# Nanobody mutations at the PmgA interface

The target, PmgA: MANNNEIDPLLTLELSGVKTYESQEEAWGARLYEWLNTYQGEVYGDPSWGNVLPQFKHEPTNLSHVQIAVEAMLLQKLTVDLSDIPISGLSVAEGDAFDKLKISIRIRDITITQDVVL

The starting nanobody, numbered sequentially along its chain: QVQLVESGGGLVQPGGSLRLSCAASGFTLSSSSVILLGWFRQAPGQGLEAVALISGNDGSTYYADSVKGRFTISRDNSKNTLYLQMNSLRAEDTAVYYCAAEVRPSPGDNRFFLYWGQGTLVTVSS

Here is the predicted structure of the unmutated complex.
Amino acid sequence: MANNNEIDPLLTLELSGVKTYESQEEAWGARLYEWLNTYQGEVYGDPSWGNVLPQFKHEPTNLSHVQIAVEAMLLQKLTVDLSDIPISGLSVAEGDAFDKLKISIRIRDITITQDVVL
Amino acid sequence: QVQLVESGGGLVQPGGSLRLSCAASGFTLSSSSVILLGWFRQAPGQGLEAVALISGNDGSTYYADSVKGRFTISRDNSKNTLYLQMNSLRAEDTAVYYCAAEVRPSPGDNRFFLYWGQGTLVTVSS
């Protein structure tokens, strides 16, 4: 049964035409989405900021030890790079294809889900 | 109420050993609702580091490269307690160690919760 608590920050931006957030959780979700799409080293002046998902390129996404290693990295980096966001949960699972992960991050009452290609 | 309580920290000399305990209440560590169990640490002025984790799915483990071969994560279901056995301790292992659990209360529920203990200090010093 599908759950309706998930928020898509990209849809929110596209619908408004002007970046608006209905809650602080949506604003946090937008920052998290940006981080998930920014690799470490891509930001001028702050090369340590960003995710290190490319380290897992070509790893089998259906293996539990790969999923746990990705989760460990995400928790470590998120608590440093986005330390003001009250992350209350994180799940990493096999996505719809061999090279995809499904990453779900809970912030209070909302869950942000994003497929990531490795 | 879900609660995680760490114990077993203290002062130890380099090369020594400690065993950390994390007593869980409000859920069962062996439950199918557990997604992840483990230990994180934070040294003064440093970010959080994942030390050792157990998958709730199949019991697969993860260890940070810095602790592989020296640390062992385990659990005792009869005591509902998670352990971290730390051997061959080094000065760089000095940190506050936190127990963590990630739980999905019902199958199919997209609500999942990450719980943390209060931490226990480990100091490795001559």

Every structure and binding outcome here was computed, and none was measured.

## Step 1: Tyr62 and Asn110

Tryptophan in place of Tyr62 in CDR2, together with tyrosine in place of Asn110 in CDR3, made a poorer predicted binder. Tyr62 had rested against the target's helical Ile68, Ala69 and Ala72, whereas Asn110 only grazed target Thr111. The variant could not be placed confidently. An indole may be too large for that helical patch, but neither mutation was tested alone. The starting design was kept.

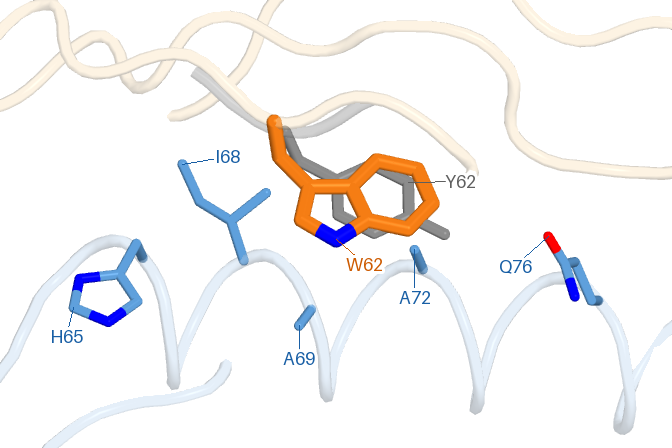
Tryptophan (orange) in place of Tyr62 (gray), overlaid on the earlier pose, with target His65, Ile68, Ala69, Ala72 and Gln76 in blue. Throughout, dashed lines are the polar contacts of just the one model drawn; the text follows the consensus of the predictions, so the two can differ.

## Step 2: Ser60 and Phe112

Alanine in place of Ser60 in CDR2 and methionine in place of Phe112 in CDR3 gave a predicted gain, and both were carried forward. Ala60 settled against target Ser64, which the serine had only brushed. Met112 kept the ring's contacts with target Gly89, Leu90, Ser91, Ser104 and Arg106, though not Ile105, and binder Ser55 eased away from target Ile68. Flexible methionine may suit this strand surface, but the gain belongs to the pair.

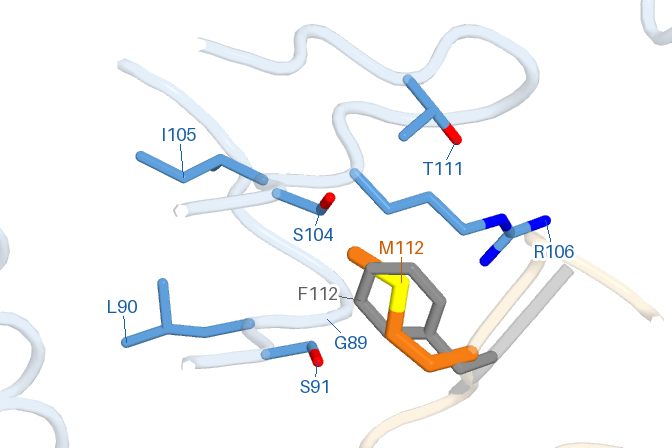
Methionine in place of Phe112, with target Gly89, Leu90, Ser91, Ser104, Ile105 and Arg106.

## Step 3: Arg104

Serine in place of Arg104 in CDR3 left predicted binding about the same and was not adopted. The arginine had made only glancing contact with target Ser91, and the serine had no consistent partner. The long, charged side chain apparently contributed little.

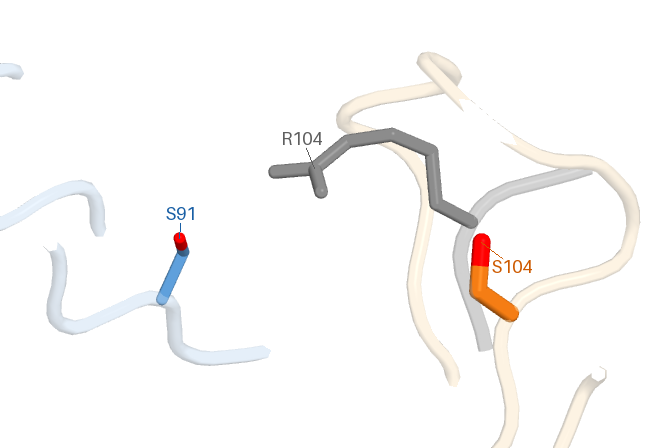
Serine in place of Arg104, with target Ser91.

## Step 4: Leu36

Threonine in place of Leu36 in CDR1 caused a large predicted loss, so leucine stayed. It had lain against target Ile68 and Glu71, and without it no reliable complex emerged. Shorter and more polar, threonine probably could not cover the same helical surface.

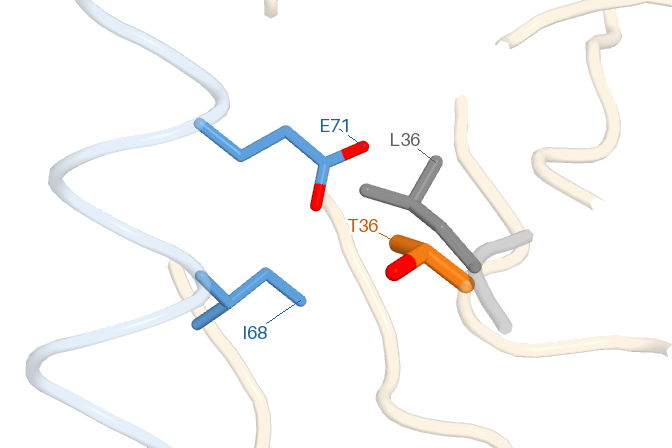
Threonine in place of Leu36, overlaid on the earlier pose, with target Ile68 and Glu71.

## Step 5: Met112

With glutamate in place of Met112, the nanobody was a poorer predicted binder than the best design so far, which stood. Methionine had stretched across target Gly89, Leu90, Ser91, Ser104 and Arg106. The variant sat differently on the target, with Glu112 making a backbone hydrogen bond to target Ser91. An acid might seem a natural partner for the target's Arg106, but no salt bridge appeared. The cost of stripping water from a carboxylate may have disfavored the old arrangement.

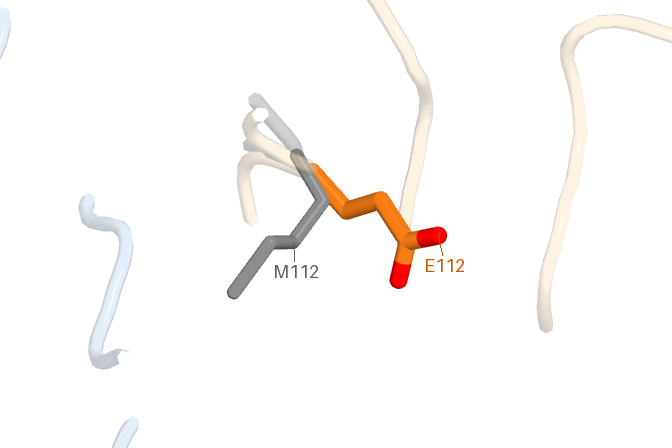
Glutamate in place of Met112, with the old binder overlaid on the new pose.

## Step 6: Met112

Tyrosine in place of Met112 produced a far poorer predicted binder and was set aside. Methionine's contacts with the target strands gave way to an uncertain placement. Phenylalanine had been accommodated here in the starting design, so the ring alone is an unlikely cause. Tyrosine's added hydroxyl may have lacked room or a hydrogen-bond partner.

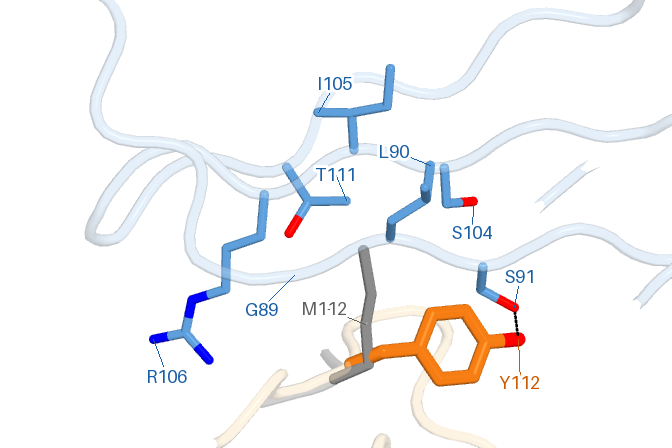
Tyrosine in place of Met112, with target Gly89, Leu90, Ser91, Ser104 and Arg106.

## Step 7: Leu53

Aspartate in place of Leu53 in CDR2 led to a large predicted loss, and leucine was retained. It had covered target Ile68 and Ala72, while the variant found no convincing binding position. Both target side chains are nonpolar and probably offered nothing to compensate for burying a charge.

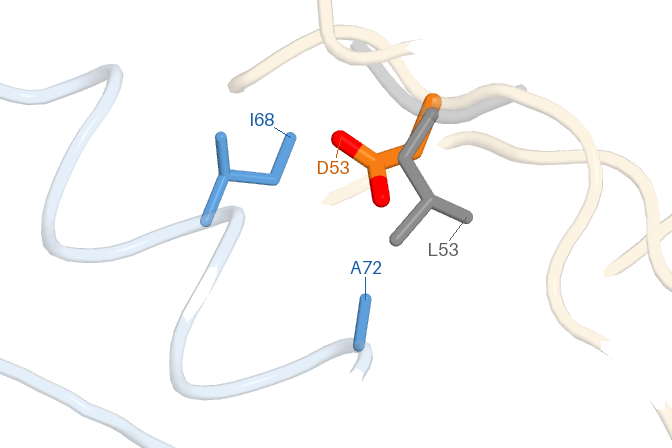
Aspartate in place of Leu53, overlaid on the earlier pose, with target Ile68 and Ala72.

## Step 8: Ile54

Tyrosine in place of Ile54 in CDR2 made a much poorer predicted binder and was dropped. The complex became uncertain even though isoleucine had only skimmed target Ile68, so the contacts do not explain the result. One possibility is that Ile54 supports the shape of CDR2 from within.

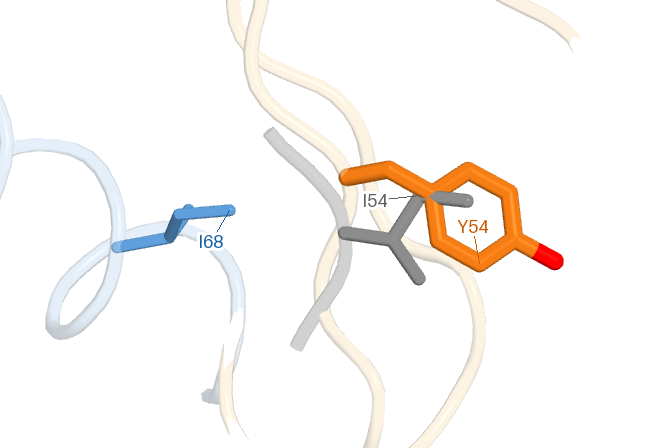
Tyrosine in place of Ile54, with target Ile68.

## Step 9: Ser55

Arginine in place of Ser55 in CDR2 made a better predicted binder, which became the best design so far. Serine had scarcely reached target Ser64 and Ile68. Arginine lay along target Gln67 and Ile68, hydrogen-bonded to Gln67 and the backbone of target Val92, and formed a salt bridge with target Glu71. Its length and charged tip plausibly let it engage helix and strand together.

Elsewhere, the binder's Glu102 no longer sat close to the like-charged target Glu71, which may also have helped. Binder Leu36 lost its contact with that glutamate, and binder Arg111 gained one with target Arg106.

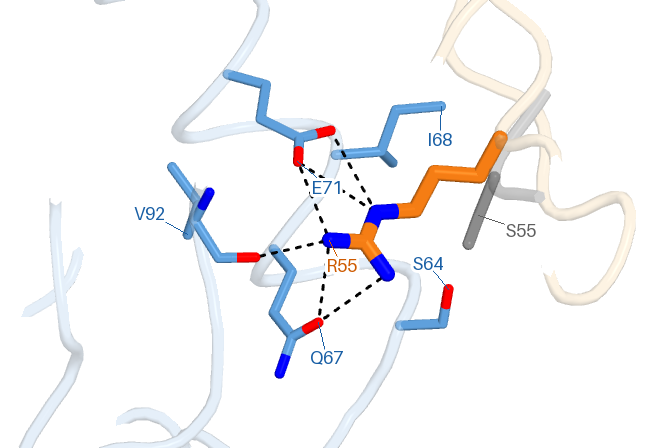
Arginine in place of Ser55, with target Ser64, Gln67, Ile68, Glu71 and Val92.

## Step 10: Leu53

Tryptophan in place of Leu53 brought a large predicted loss and was not kept. Leucine had fitted against target Ile68 and Ala72, but the variant had no dependable placement. Tryptophan is largely hydrophobic, so this result and the aspartate one together suggest a site sensitive to size as well as polarity.

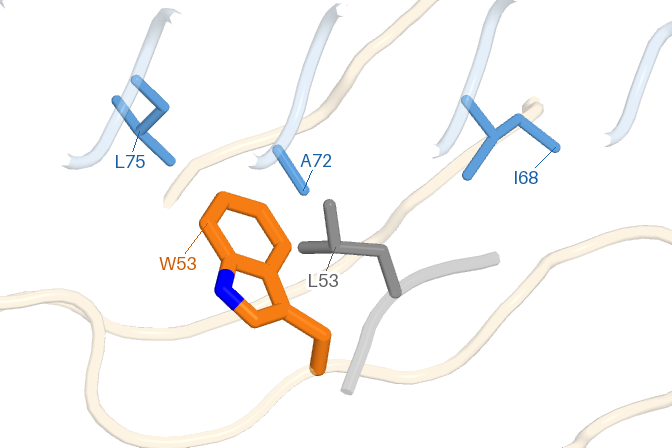
Tryptophan in place of Leu53, with target Ile68, Ala72 and Leu75.

## Step 11: Arg55

With tryptophan in place of Arg55, the design was a far poorer predicted binder, so arginine remained. Its polar links to target Gln67, Glu71 and Val92 were exchanged for a poorly defined complex. A rigid, neutral indole cannot form a salt bridge, and its single hydrogen-bond donor probably could not serve the same partners.

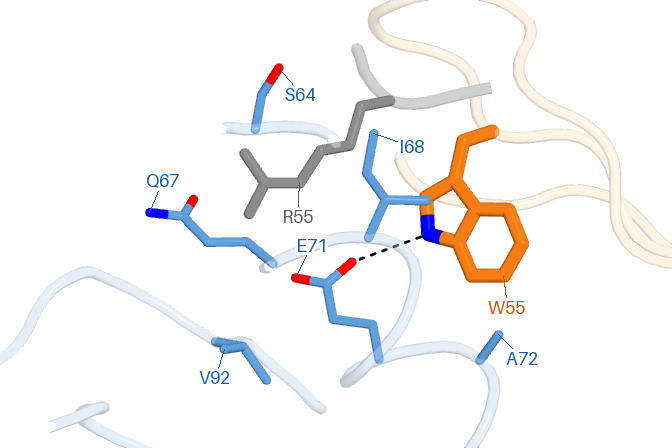
Tryptophan in place of Arg55, with target Gln67, Ile68, Glu71 and Val92.

## Step 12: Ile35

Tyrosine in place of Ile35 in CDR1 brought a large predicted gain and was carried forward. Isoleucine had made no lasting contact with the target. Tyrosine pressed against target Glu71 and Ser91 and hydrogen-bonded to Glu71 and the backbone of target Val92, although binder Met112 lost contact with target Gly89.

The ring probably supplied reach and packing surface while delivering a hydroxyl to polar partners. The target's Glu71 and Val92 were now engaged from two binder loops, by Tyr35 and Arg55.

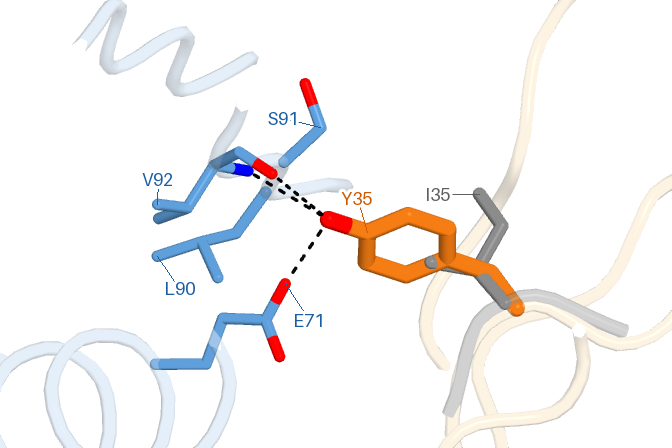
Tyrosine in place of Ile35, with target Glu71, Leu90, Ser91 and Val92.

## Step 13: Ala60

Phenylalanine in place of Ala60 gave a predicted loss, leaving the best design so far unchanged. In that design, alanine made only light contact with target Ser64 and Ile68. Phenylalanine leaned on target Ser64 and His65, so fuller contact did not bring a better outcome. The contacts leave the cause unclear, though this fairly polar patch may offer a hydrophobic ring little reward.

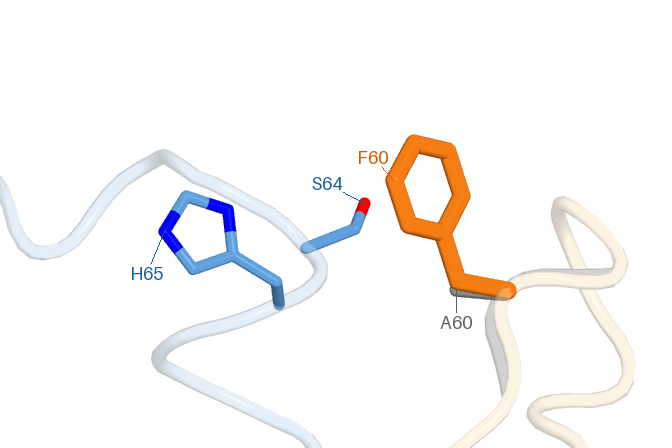
Phenylalanine in place of Ala60, with target Ser64 and His65.

## Step 14: Leu114

Serine in place of Leu114 in CDR3 yielded a much poorer predicted binder and was discarded. Leu114 had shared a backbone-to-backbone hydrogen bond with Ser88 on a target strand, and the variant could not be positioned reliably. Serine has the same backbone groups, so that bond alone does not explain the loss. Leucine's side chain may help hold the loop in position for pairing.

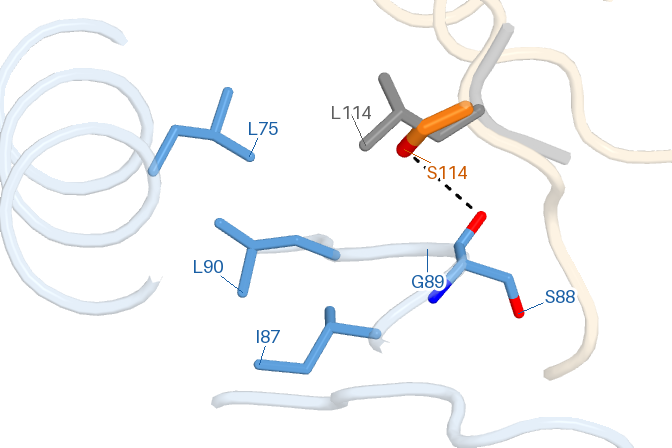
Serine in place of Leu114, with target Leu75, Ile87, Ser88, Gly89 and Leu90.

## Step 15: Leu114

Tyrosine in place of Leu114 resulted in a large predicted loss, and leucine stayed. Tyrosine preserved the backbone bond to target Ser88, added a hydrogen bond to target Glu71, and lay against target Leu75, Ser88, Gly89 and Leu90. However, binder Leu48 lost contact with target Thr79, and binder Met112 lost a backbone hydrogen bond to target Arg106. The larger ring may have gained its local contacts by displacing other parts of the interface.

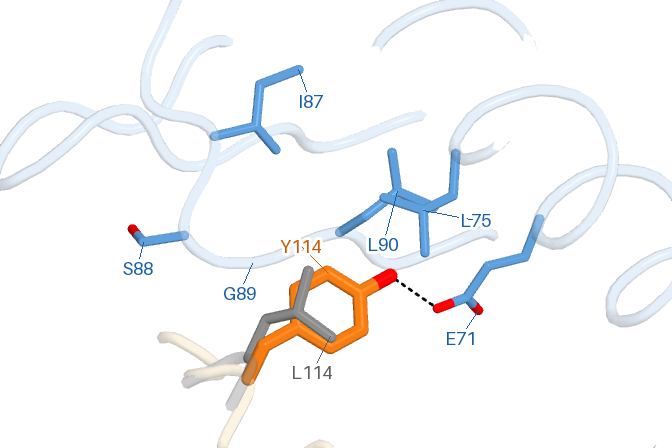
Tyrosine in place of Leu114, with target Glu71, Leu75, Ser88, Gly89 and Leu90.

## Step 16: Leu53

Threonine in place of Leu53 made a far poorer predicted binder and was not adopted. Once leucine's contacts with target Ile68 and Ala72 were removed, the binding position was again uncertain. Threonine is neither charged nor bulky, so it was probably too short or too polar. All three replacements point to a need for a medium-sized nonpolar side chain.

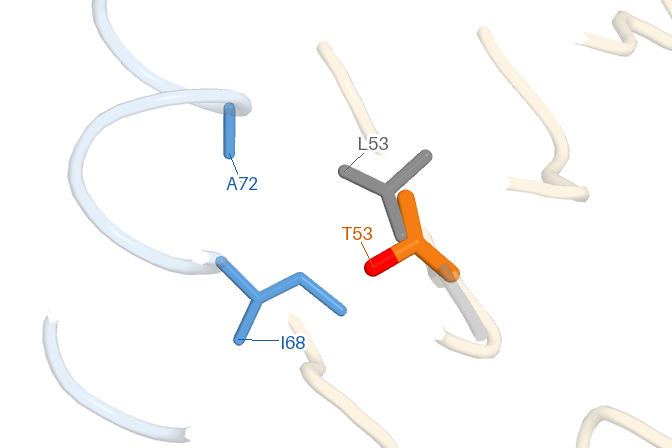
Threonine in place of Leu53, overlaid on the earlier pose, with target Ile68 and Ala72.

## Step 17: Thr61

Tryptophan in place of Thr61 in CDR2 was roughly neutral for predicted binding, and threonine was kept. Both side chains only brushed target Ile68. Binder Arg55 gained packing against target Glu71 but lost its hydrogen bond to the backbone of target Val92. Tolerance of so much extra bulk suggests that position 61 points largely away from the interface.

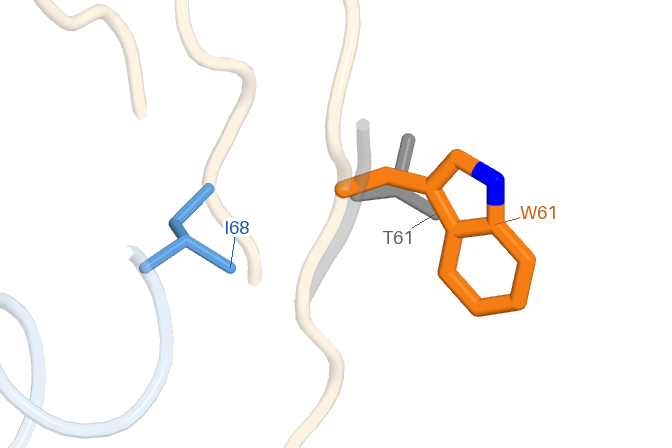
Tryptophan in place of Thr61, with target Ile68.

## Step 18: Arg55 and Tyr62

Methionine in place of Arg55, combined with phenylalanine in place of Tyr62, caused a large predicted loss, and neither was carried forward. No well-defined complex emerged. Methionine cannot reproduce arginine's salt bridge to target Glu71 or donate hydrogen bonds from its side chain to target Gln67 and Val92. Phenylalanine retains the ring that had covered target Ile68, Ala69 and Ala72, but lacks the hydroxyl. Losing arginine is a plausible cause, given step 11, although the two effects cannot be separated.

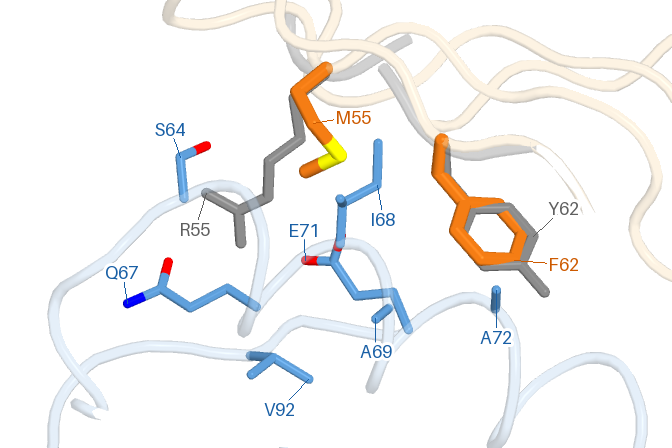
Methionine in place of Arg55 and phenylalanine in place of Tyr62, overlaid on the earlier pose, with target Gln67, Ile68, Ala69, Glu71, Ala72 and Val92.

## What PmgA wants from a binder

The best design overall came from step 12: QVQLVESGGGLVQPGGSLRLSCAASGFTLSSSSVYLLGWFRQAPGQGLEAVALIRGNDGATYYADSVKGRFTISRDNSKNTLYLQMNSLRAEDTAVYYCAAEVRPSPGDNRMFLYWGQGTLVTVSS

Carrying Tyr35, Arg55, Ala60 and Met112, it was a far better predicted binder than the start, with an interface modelled at moderate confidence.

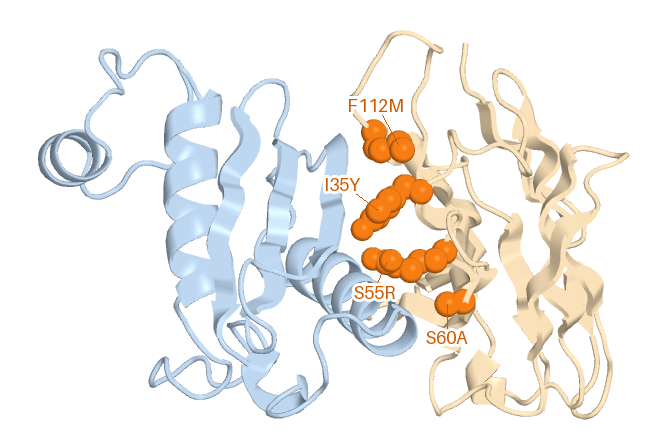
The whole final complex, with PmgA in pale blue, the nanobody in pale orange and the side chains that differ from the start as orange spheres.

The predictions favored long side chains with polar tips directed at target Glu71 and the backbone of target Val92: tyrosine at binder position 35 and arginine at 55. Around the target's nonpolar Ile68 and Ala72, they favored leucines at binder positions 36 and 53, alongside the ring of Tyr62. Framework residues Phe40, Leu48, Glu49 and Ala50 extended the helical contact over target Ala72, Leu75, Gln76 and Thr79, but were never varied.

Along the target strands, CDR3 made backbone hydrogen bonds from Leu114 to target Ser88 and from Met112 to target Arg106, while binder Glu102 bonded to the backbone of target Leu90. Leucine was preferred to serine or tyrosine at 114, and methionine to glutamate or tyrosine at 112.

The predictions disfavored charged, short polar or oversized side chains at binder position 53, threonine at 36, and the aromatic rings tried at 54, 55 and 60. Positions 61 and 104 were indifferent to the mutations tested. Added bulk was favored where it reached polar partners and left the rest of the interface largely intact.